A lone tyrosine sits on a loop in a site otherwise crowded with charged side chains, spread over neighboring strands and helices. The site belongs to ribosome-binding factor A from the Patescibacteria group, and the binder is an antibody Fv. All structures here are predictions, and every binding outcome is computed from them rather than measured.

Target: MTLRQDKVKENIRNIIAQFLRSESNRLSLITVTRVDVSSDLKKATIFVSVLPESGEESALNFLKRRRKDARDYLRKKLSMRSIPFIDFEIDYGEKNRQRIDELSQES

Starting antibody: VH: QVQLQQPGTELVKPGASVKLSCKASGYIFIYSSMHWVKQRPGQGLEWIGHIYPRTGYTNYNEKFKRMATLTVDKSSSTAYMQLSSLTSEDSAVYYCARLPTGILGSEDYWGQGTSVTVSS VL: EIQMTQTTSSLSASLGDRVTISCRASQDIDGYLNWYQQKPDGTVKLLIYYASSLASGVPSRFSGSGSGTDYSLTISNLEQEDIATYFCQQYDTPPYTFGGGTKLEIK

The predicted pose of the binder on its target:
Amino acid sequence: MTLRQDKVKENIRNIIAQFLRSESNRLSLITVTRVDVSSDLKKATIFVSVLPESGEESALNFLKRRRKDARDYLRKKLSMRSIPFIDFEIDYGEKNRQRIDELSQES
Amino acid sequence: QVQLQQPGTELVKPGASVKLSCKASGYIFIYSSMHWVKQRPGQGLEWIGHIYPRTGYTNYNEKFKRMATLTVDKSSSTAYMQLSSLTSEDSAVYYCARLPTGILGSEDYWGQGTSVTVSS
Amino acid sequence: EIQMTQTTSSLSASLGDRVTISCRASQDIDGYLNWYQQKPDGTVKLLIYYASSLASGVPSRFSGSGSGTDYSLTISNLEQEDIATYFCQQYDTPPYTFGGGTKLEIK
């Protein structure tokens, strides 16, 4: 992972988090957890966590319908020669971290 | 190394049911959906459906909805497809597969397929 | 349901030829198209994902192109090992349908 790729990932993560706040699903909390990019920086995957877990499929379907709008938002905010195509996936690793946090808060 | 293990053959009488297994190894089972694909002899591939092992959520091709049921056993990392009310037209090879998702997924893994024969 | 059409069910070509296999979707699939190779022994392998990206370990003589509803797979410098049936599959919207396949034979 190069320093350039790390900076692109962080910029995309922050910008898409802003986009999602304006598009929030009131039945689910959708959080951007990490971003992966291709080596040529032309493609990116935005990983999200969804709470409650029962809302994962609905949230993912919503996000996939908004891929073009999210990319248009990136185009407005990201200063790059080309804007990566994006897609969304569930971050299953983050689900385990969130479950531990929930159990700790219930005490 | 990812492996999807399927039994080689199943012989079934018309009108009966069969439960096909797909045992996964070499990856974290609940992190990927499992797809099922049908291929009759000399014919193309038909997508039957997929299951998300973590939640049990399924999508089916409507053609197969009334006869195919996808389940998982997380403790054994095994996916199952039950086929019910079989006819001779259901004689085929049935594959389980991990297929690429999104726009960065560059890998696929297929089971060897289970040959199901429906005959009286 | 999105229908995937491969109008050519079989074709013959000579070693070293360049062949192009077409696939048409019944609606815009936004580049969410895979190409698979099935060898005569039944083994299936991904060649191309997301319309034009080369899968791991696949020779560079394979390439994919297209957008919207029209996609193609090109095999340059045809080799004996390329005797197979080639399938497209859309993965934009479930059900993730396959095309009918194109059987490639070498003269």

Numbering runs sequentially along each chain. Antibody residues are marked heavy-chain or light-chain, and all others belong to the target.

At the outset, the heavy-chain CDR-H3 loop lies against the target's strands, while CDR-H1 and CDR-H2 reach the tyrosine, Y92, and the helical glutamates E53 and E57. The light chain meets K43, R67 and D87. Each candidate is made from the current lead, initially the starting antibody, and compared with it.

What happens with heavy-chain Y31->H/light-chain Y32->F, in CDR-H1 and CDR-L1?

Prediction: The pair is predicted to be neutral, so the lead stands. The histidine rests against Y92 as the tyrosine did. The phenylalanine has no hydroxyl and gives up the hydrogen bonds to R67 and D87, but still lies against both. Nearby, light-chain Y50 takes over contact with F85 from heavy-chain I103. Keeping the rings may matter more than keeping the hydroxyls.

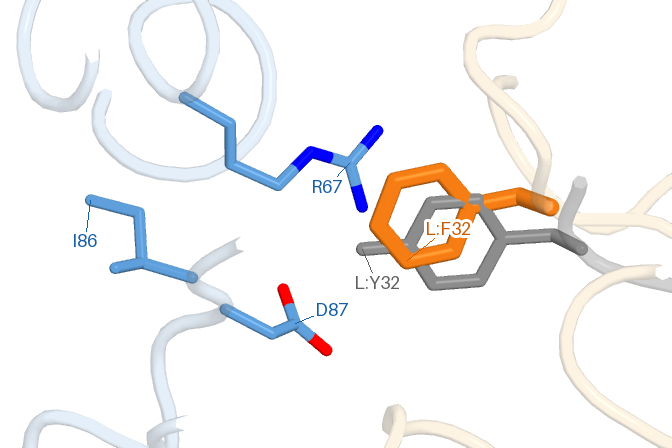
Light-chain Y32->F beside R67, I86 and D87, with the old side chain gray, the new one orange and the target's residues blue. Dashes in these pictures mark polar contacts in a single prediction; the description keeps to bonds found in a majority of the models.

How does heavy-chain I30->L/G102->K, in CDR-H1 and CDR-H3, fare?

Prediction: Predicted binding is sharply reduced. In the lead, heavy-chain I30 only grazes Y92, and heavy-chain G102 brushes D87 and E89. The candidate has no reliable modelled pose. Lysine might seem suited to those acids, but it is long, and K64 and R67 are also close. Either substitution could be responsible.

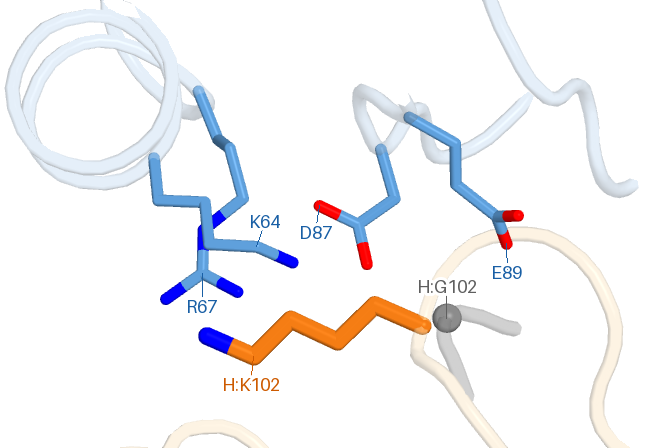
Heavy-chain G102->K overlaid on the lead's pose, near K64, R67, D87 and E89.

What about heavy-chain R54->Y in CDR-H2, together with light-chain Y32->H?

Prediction: This combination is computed to be highly unfavorable, and its placement on the target is uncertain. Heavy-chain R54 forms a salt bridge with E53 and leans on Y92, and an uncharged tyrosine cannot supply that bridge. Histidine also puts a smaller, more polar ring against R67 and D87. Both could be costly.

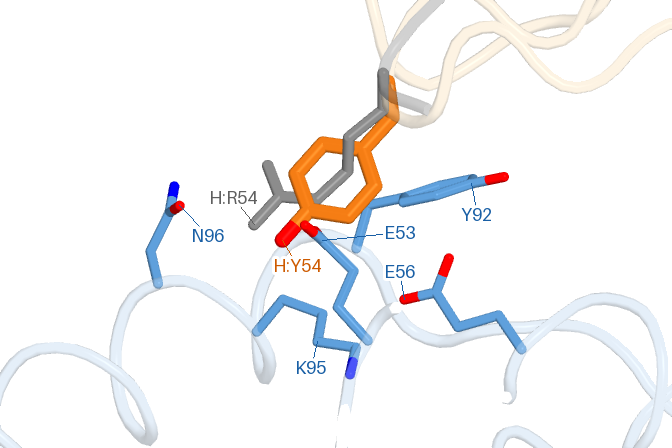
Heavy-chain R54->Y overlaid on the lead's pose, near E53, E56 and Y92.

Where does light-chain D28->G/S53->A, in CDR-L1 and CDR-L2, leave the design?

Prediction: It is predicted to diminish binding greatly. Light-chain D28 lies just within reach of K68, and light-chain S53 hydrogen-bonds to K43. No dependable complex emerges once they are replaced. Each substitution removes a polar partner for a target lysine, and their effects cannot be separated.

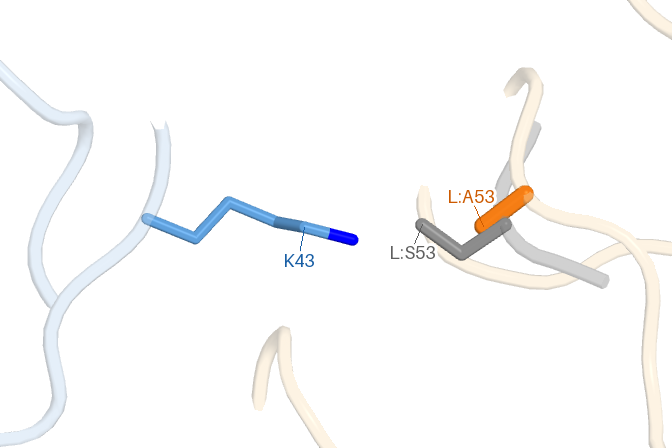
Light-chain S53->A next to K43.

What does heavy-chain T101->S do in CDR-H3?

Prediction: The substitution is predicted to be harmless, but brings no gain and is not kept. Threonine and serine both make only glancing contact with E89, so the missing methyl group appears to contribute little here.

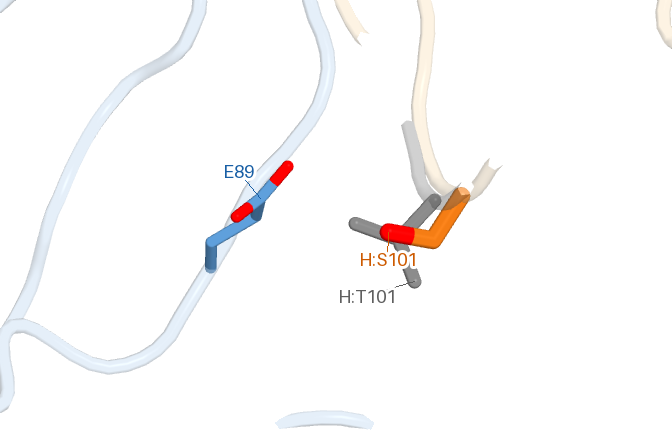
Heavy-chain T101->S next to E89.

And light-chain S53->V on its own?

Prediction: Valine is predicted to be strongly deleterious, leaving the binding pose unresolved. The serine's hydroxyl can accept a hydrogen bond from K43, whereas valine offers that charged group only branched hydrocarbon. Since alanine lacks the hydroxyl too, the lost bond is a plausible common explanation.

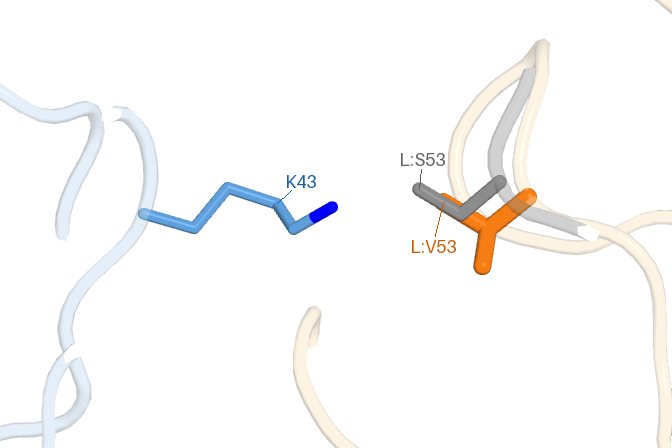
Light-chain S53->V next to K43.

What follows from light-chain Y50->G, also in CDR-L2?

Prediction: Predicted binding is much reduced. The tyrosine lies against K43, where a broad ring can cradle the lysine's long side chain. Glycine removes that surface and may loosen the loop as well. The model can no longer place the antibody with confidence.

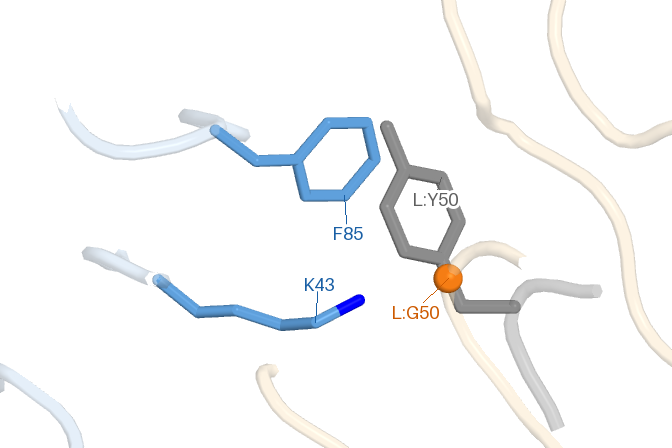
Light-chain Y50->G near K43 and F85.

How does heavy-chain Y57->M in CDR-H2 combine with light-chain S53->F?

Prediction: Together they are predicted to be very harmful, and no trustworthy pose results. Heavy-chain Y57 rests on E57 in the lead, and methionine replaces its ring with a flexible chain. Phenylalanine, like valine, cannot make the serine's hydrogen bond to K43. That might account for the drop, so little can be concluded about the methionine.

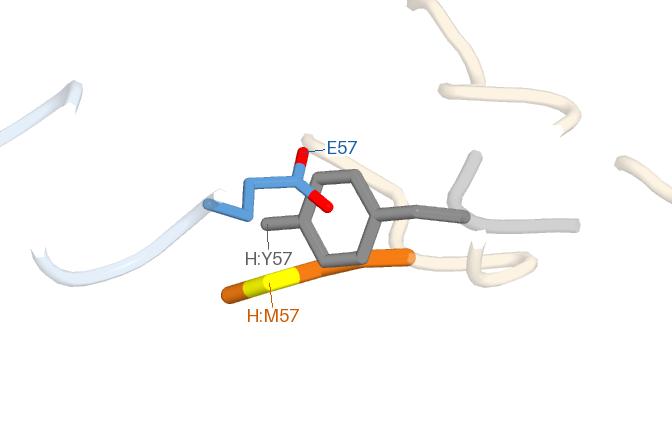
Heavy-chain Y57->M next to E57.

What is the effect of heavy-chain I103->W in CDR-H3?

Prediction: Tryptophan is computed to be strongly unfavorable. The isoleucine nestles among K43, F85, I86 and D87, with a backbone hydrogen bond to K43. The candidate's pose is too uncertain to read, but a rigid double ring is probably a poor fit for a space that suits a compact hydrophobic group.

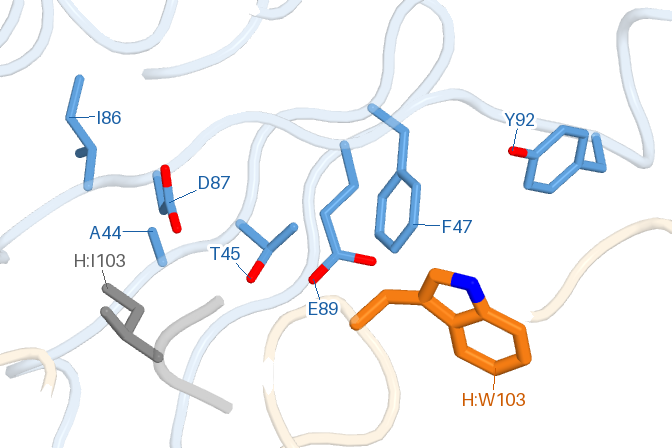
Heavy-chain I103->W overlaid on the lead's pose, near A44, T45, I86 and D87.

What comes of heavy-chain Y57->T/light-chain Y32->A?

Prediction: A large loss of binding is predicted, with no settled arrangement for the complex. Two rings go at once, one from E57 and one from R67 and D87. Alanine can neither cover the latter pair nor hydrogen-bond to them with its side chain, though the threonine may share the blame.

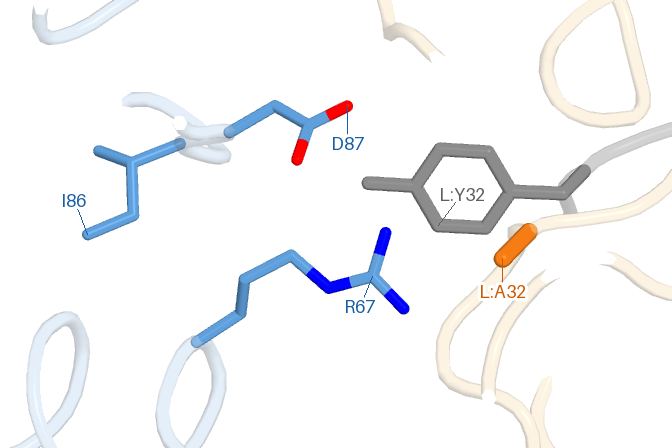
Light-chain Y32->A beside R67, I86 and D87.

How about heavy-chain Y57->P/light-chain Y50->N?

Prediction: This candidate is predicted to be severely deleterious, and it does not dock convincingly. Proline removes the ring beside E57 and constrains the CDR-H2 backbone. Asparagine, like glycine before it, lacks the aromatic face that light-chain Y50 presents to K43. Either change might be enough.

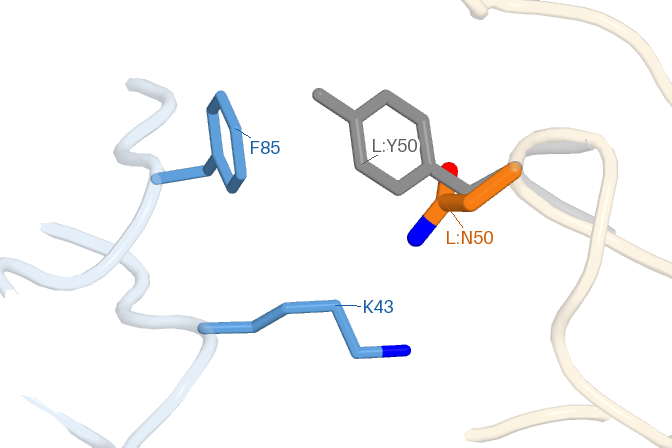
Light-chain Y50->N overlaid on the lead's pose, near K43 and F85.

What does light-chain Y32->I do by itself?

Prediction: Isoleucine is computed to be plainly unfavorable, and its pose is in doubt. It stays hydrophobic but has neither the hydroxyl nor the flat face that meets R67 and D87. Of the replacements so far, only phenylalanine appears in a tolerated candidate, which suggests that a six-membered aromatic ring suits the planar end of the arginine.

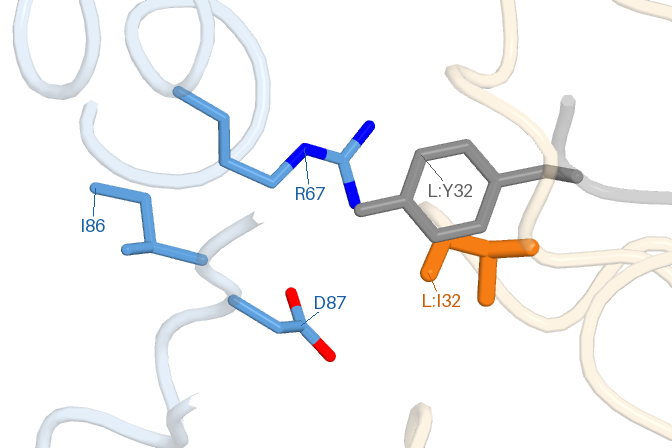
Light-chain Y32->I beside R67, I86 and D87.

What if the substitution is heavy-chain I103->D?

Prediction: Aspartate is predicted to diminish binding markedly, and yields no credible pose. Although K43 is close, the acid would lose the isoleucine's hydrophobic contact with F85 and I86 and sit near the like charge of D87. Taken with tryptophan, this implies that both shape and nonpolar character matter here.

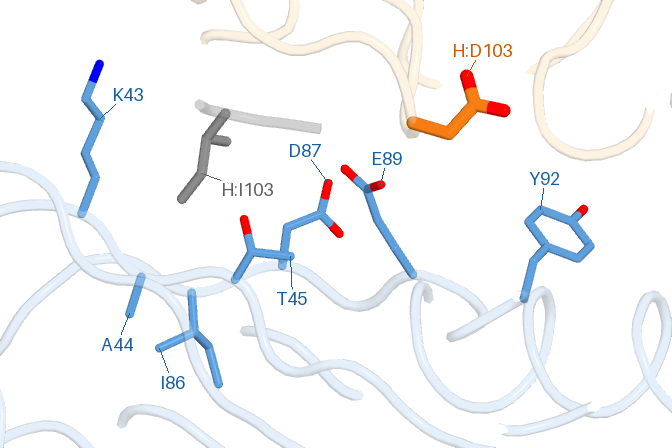
Heavy-chain I103->D overlaid on the lead's pose, near K43, I86 and D87.

How does heavy-chain Y31->H/S32->G, a pair of neighbors in CDR-H1, turn out?

Prediction: Predicted binding is greatly improved, and this becomes the current lead. The histidine keeps the ring contact with Y92. Heavy-chain S32 had no lasting contact, but the glycine's backbone now hydrogen-bonds to Y92, and heavy-chain R54 gains contact with E56. Glycine may let the loop settle closer. The histidine appeared earlier in a neutral pair, which hints at a role for glycine, but neither is tested alone.

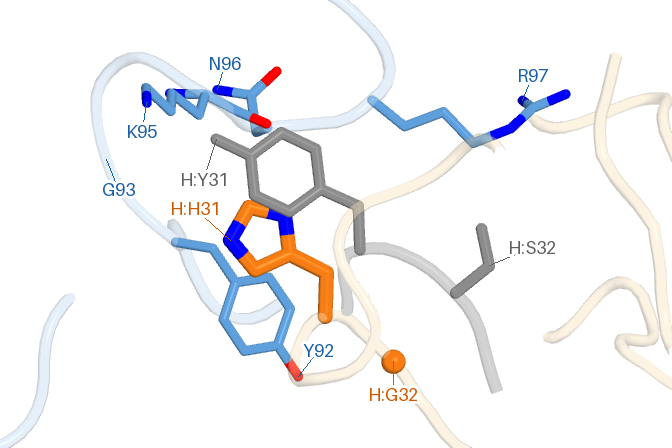
Heavy-chain Y31->H/S32->G near Y92, G93, K95 and N96.

What does heavy-chain Y57->G do to this lead?

Prediction: Glycine is predicted to be clearly beneficial and is carried forward. The tyrosine lay on E57 and, in this lead, hydrogen-bonded to N61, whereas glycine scarcely reaches E57. Heavy-chain T55 also loses its hold on E57, and light-chain Y32 its packing against D87, while heavy-chain Y52 newly meets L60. That hydrophobic contact may help, but the contacts do not fully explain the gain. The earlier replacements of this tyrosine all came with light-chain changes, so they never showed that it was needed.

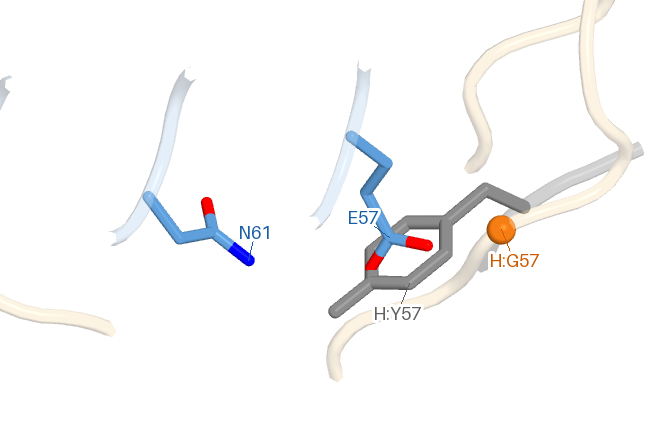
Heavy-chain Y57->G near E57 and N61.

What results from heavy-chain T101->S with light-chain G31->K in CDR-L1?

Prediction: The pair is predicted to be clearly harmful and is dropped. Serine keeps the backbone hydrogen bond to K64 that threonine makes in this lead, and adds a bond to E89. Lysine reaches F85, which glycine did not. Light-chain Y32 regains D87 but loses its bond to the I86 backbone, light-chain D92 loses a backbone bond to R67, and heavy-chain L104 leaves V37. The lysine may be shifting the interface, since serine alone was neutral, though on an earlier lead.

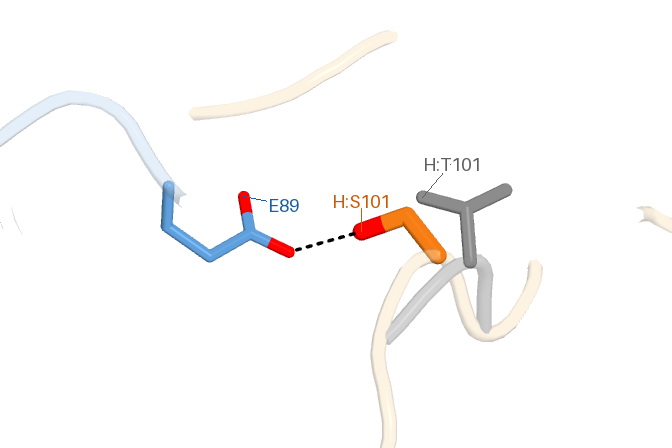
Heavy-chain T101->S next to E89.

What is the outcome of heavy-chain G102->N/light-chain Y32->F?

Prediction: These substitutions are predicted to boost binding clearly, and both enter the current lead. Where glycine only skimmed D87, asparagine touches T45 and hydrogen-bonds to it. Its short, neutral amide may fit where the lysine tried earlier would not. Phenylalanine gives up hydrogen bonds to R67 and the I86 backbone but lies against R67 and D87. Elsewhere, heavy-chain I103 switches its backbone bond from K43 to D87, and heavy-chain H31 bonds to the Y92 backbone. Heavy-chain R54 loses packing with E56 but escapes the like charge of K95. Neither substitution can be credited alone.

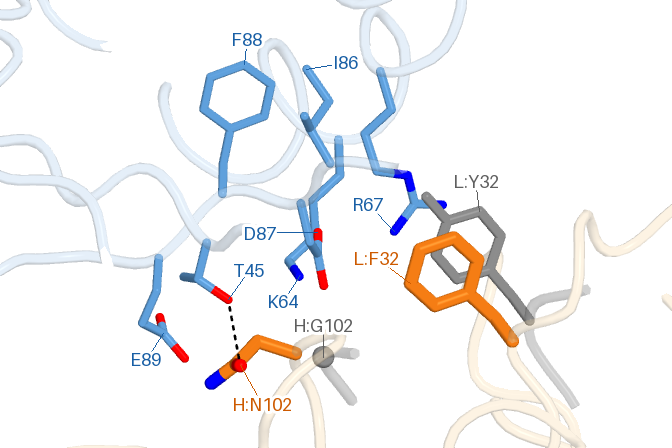
Heavy-chain G102->N/light-chain Y32->F near T45, R67, I86 and D87.

And heavy-chain T58->Y/T101->N, in CDR-H2 and CDR-H3?

Prediction: Predicted binding is essentially unchanged, so the lead is retained. Neither threonine nor tyrosine at heavy-chain position 58 steadily engages the target. Asparagine preserves the bond to K64, as is reasonable for one made through the backbone. Heavy-chain H31 loses its bond to the Y92 backbone at no evident net cost.

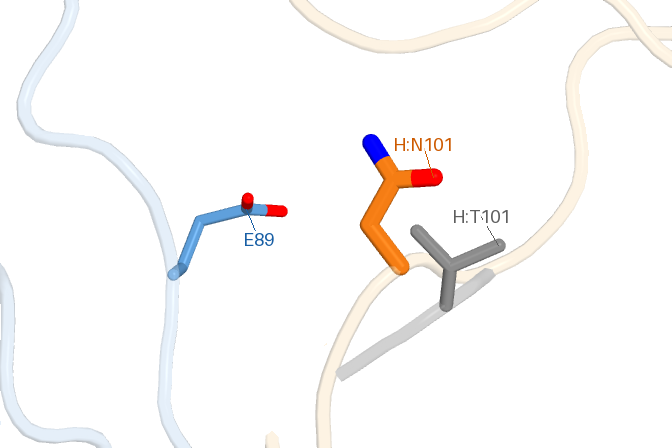
Heavy-chain T101->N next to E89.

The best design overall carries heavy-chain Y31->H/S32->G/Y57->G/G102->N and light-chain Y32->F. Its interface is modelled with confidence, and its predicted binding is far better than that of the starting antibody.

Final antibody: VH: QVQLQQPGTELVKPGASVKLSCKASGYIFIHGSMHWVKQRPGQGLEWIGHIYPRTGGTNYNEKFKRMATLTVDKSSSTAYMQLSSLTSEDSAVYYCARLPTNILGSEDYWGQGTSVTVSS VL: EIQMTQTTSSLSASLGDRVTISCRASQDIDGFLNWYQQKPDGTVKLLIYYASSLASGVPSRFSGSGSGTDYSLTISNLEQEDIATYFCQQYDTPPYTFGGGTKLEIK

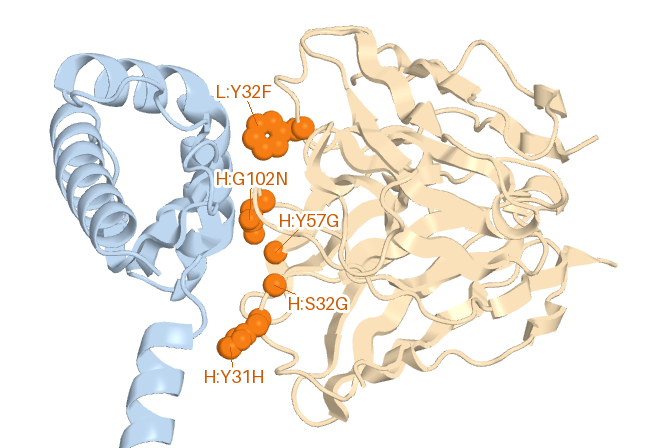
The whole final complex, with the target pale blue, the antibody pale orange and the side chains that differ from the start as orange spheres.

What, then, does this target want from a binder?

Along the strands, the predictions favor a compact hydrophobic side chain at heavy-chain 103, against K43, F85 and D87. Next to it, heavy-chain L104 covers D36 to S38 and K43 to T45, though it is never varied. A short amide at heavy-chain 102 suits T45, while heavy-chain 101 accepts several small polar residues and holds K64 through its backbone.

On the light chain, the predictions favor aromatic rings at 32, against R67, and at 50, against K43 and F85, with serine at 53 to hydrogen-bond to K43. Light-chain D28 and D92 form salt bridges with K68 and R67. Around Y92 and the nearby helix, the favored combination is heavy-chain H31 with G32, R54 to pair with E53 and E56, and glycine at heavy-chain 57, with heavy-chain Y52 resting on E57 and L60.

The predictions argue against tryptophan or an acid at heavy-chain 103, nonpolar replacements at light-chain 53, and removing either light-chain ring. Lysine at heavy-chain 102 or light-chain 31 and loss of heavy-chain R54 are also suspect, although each appears only alongside another substitution.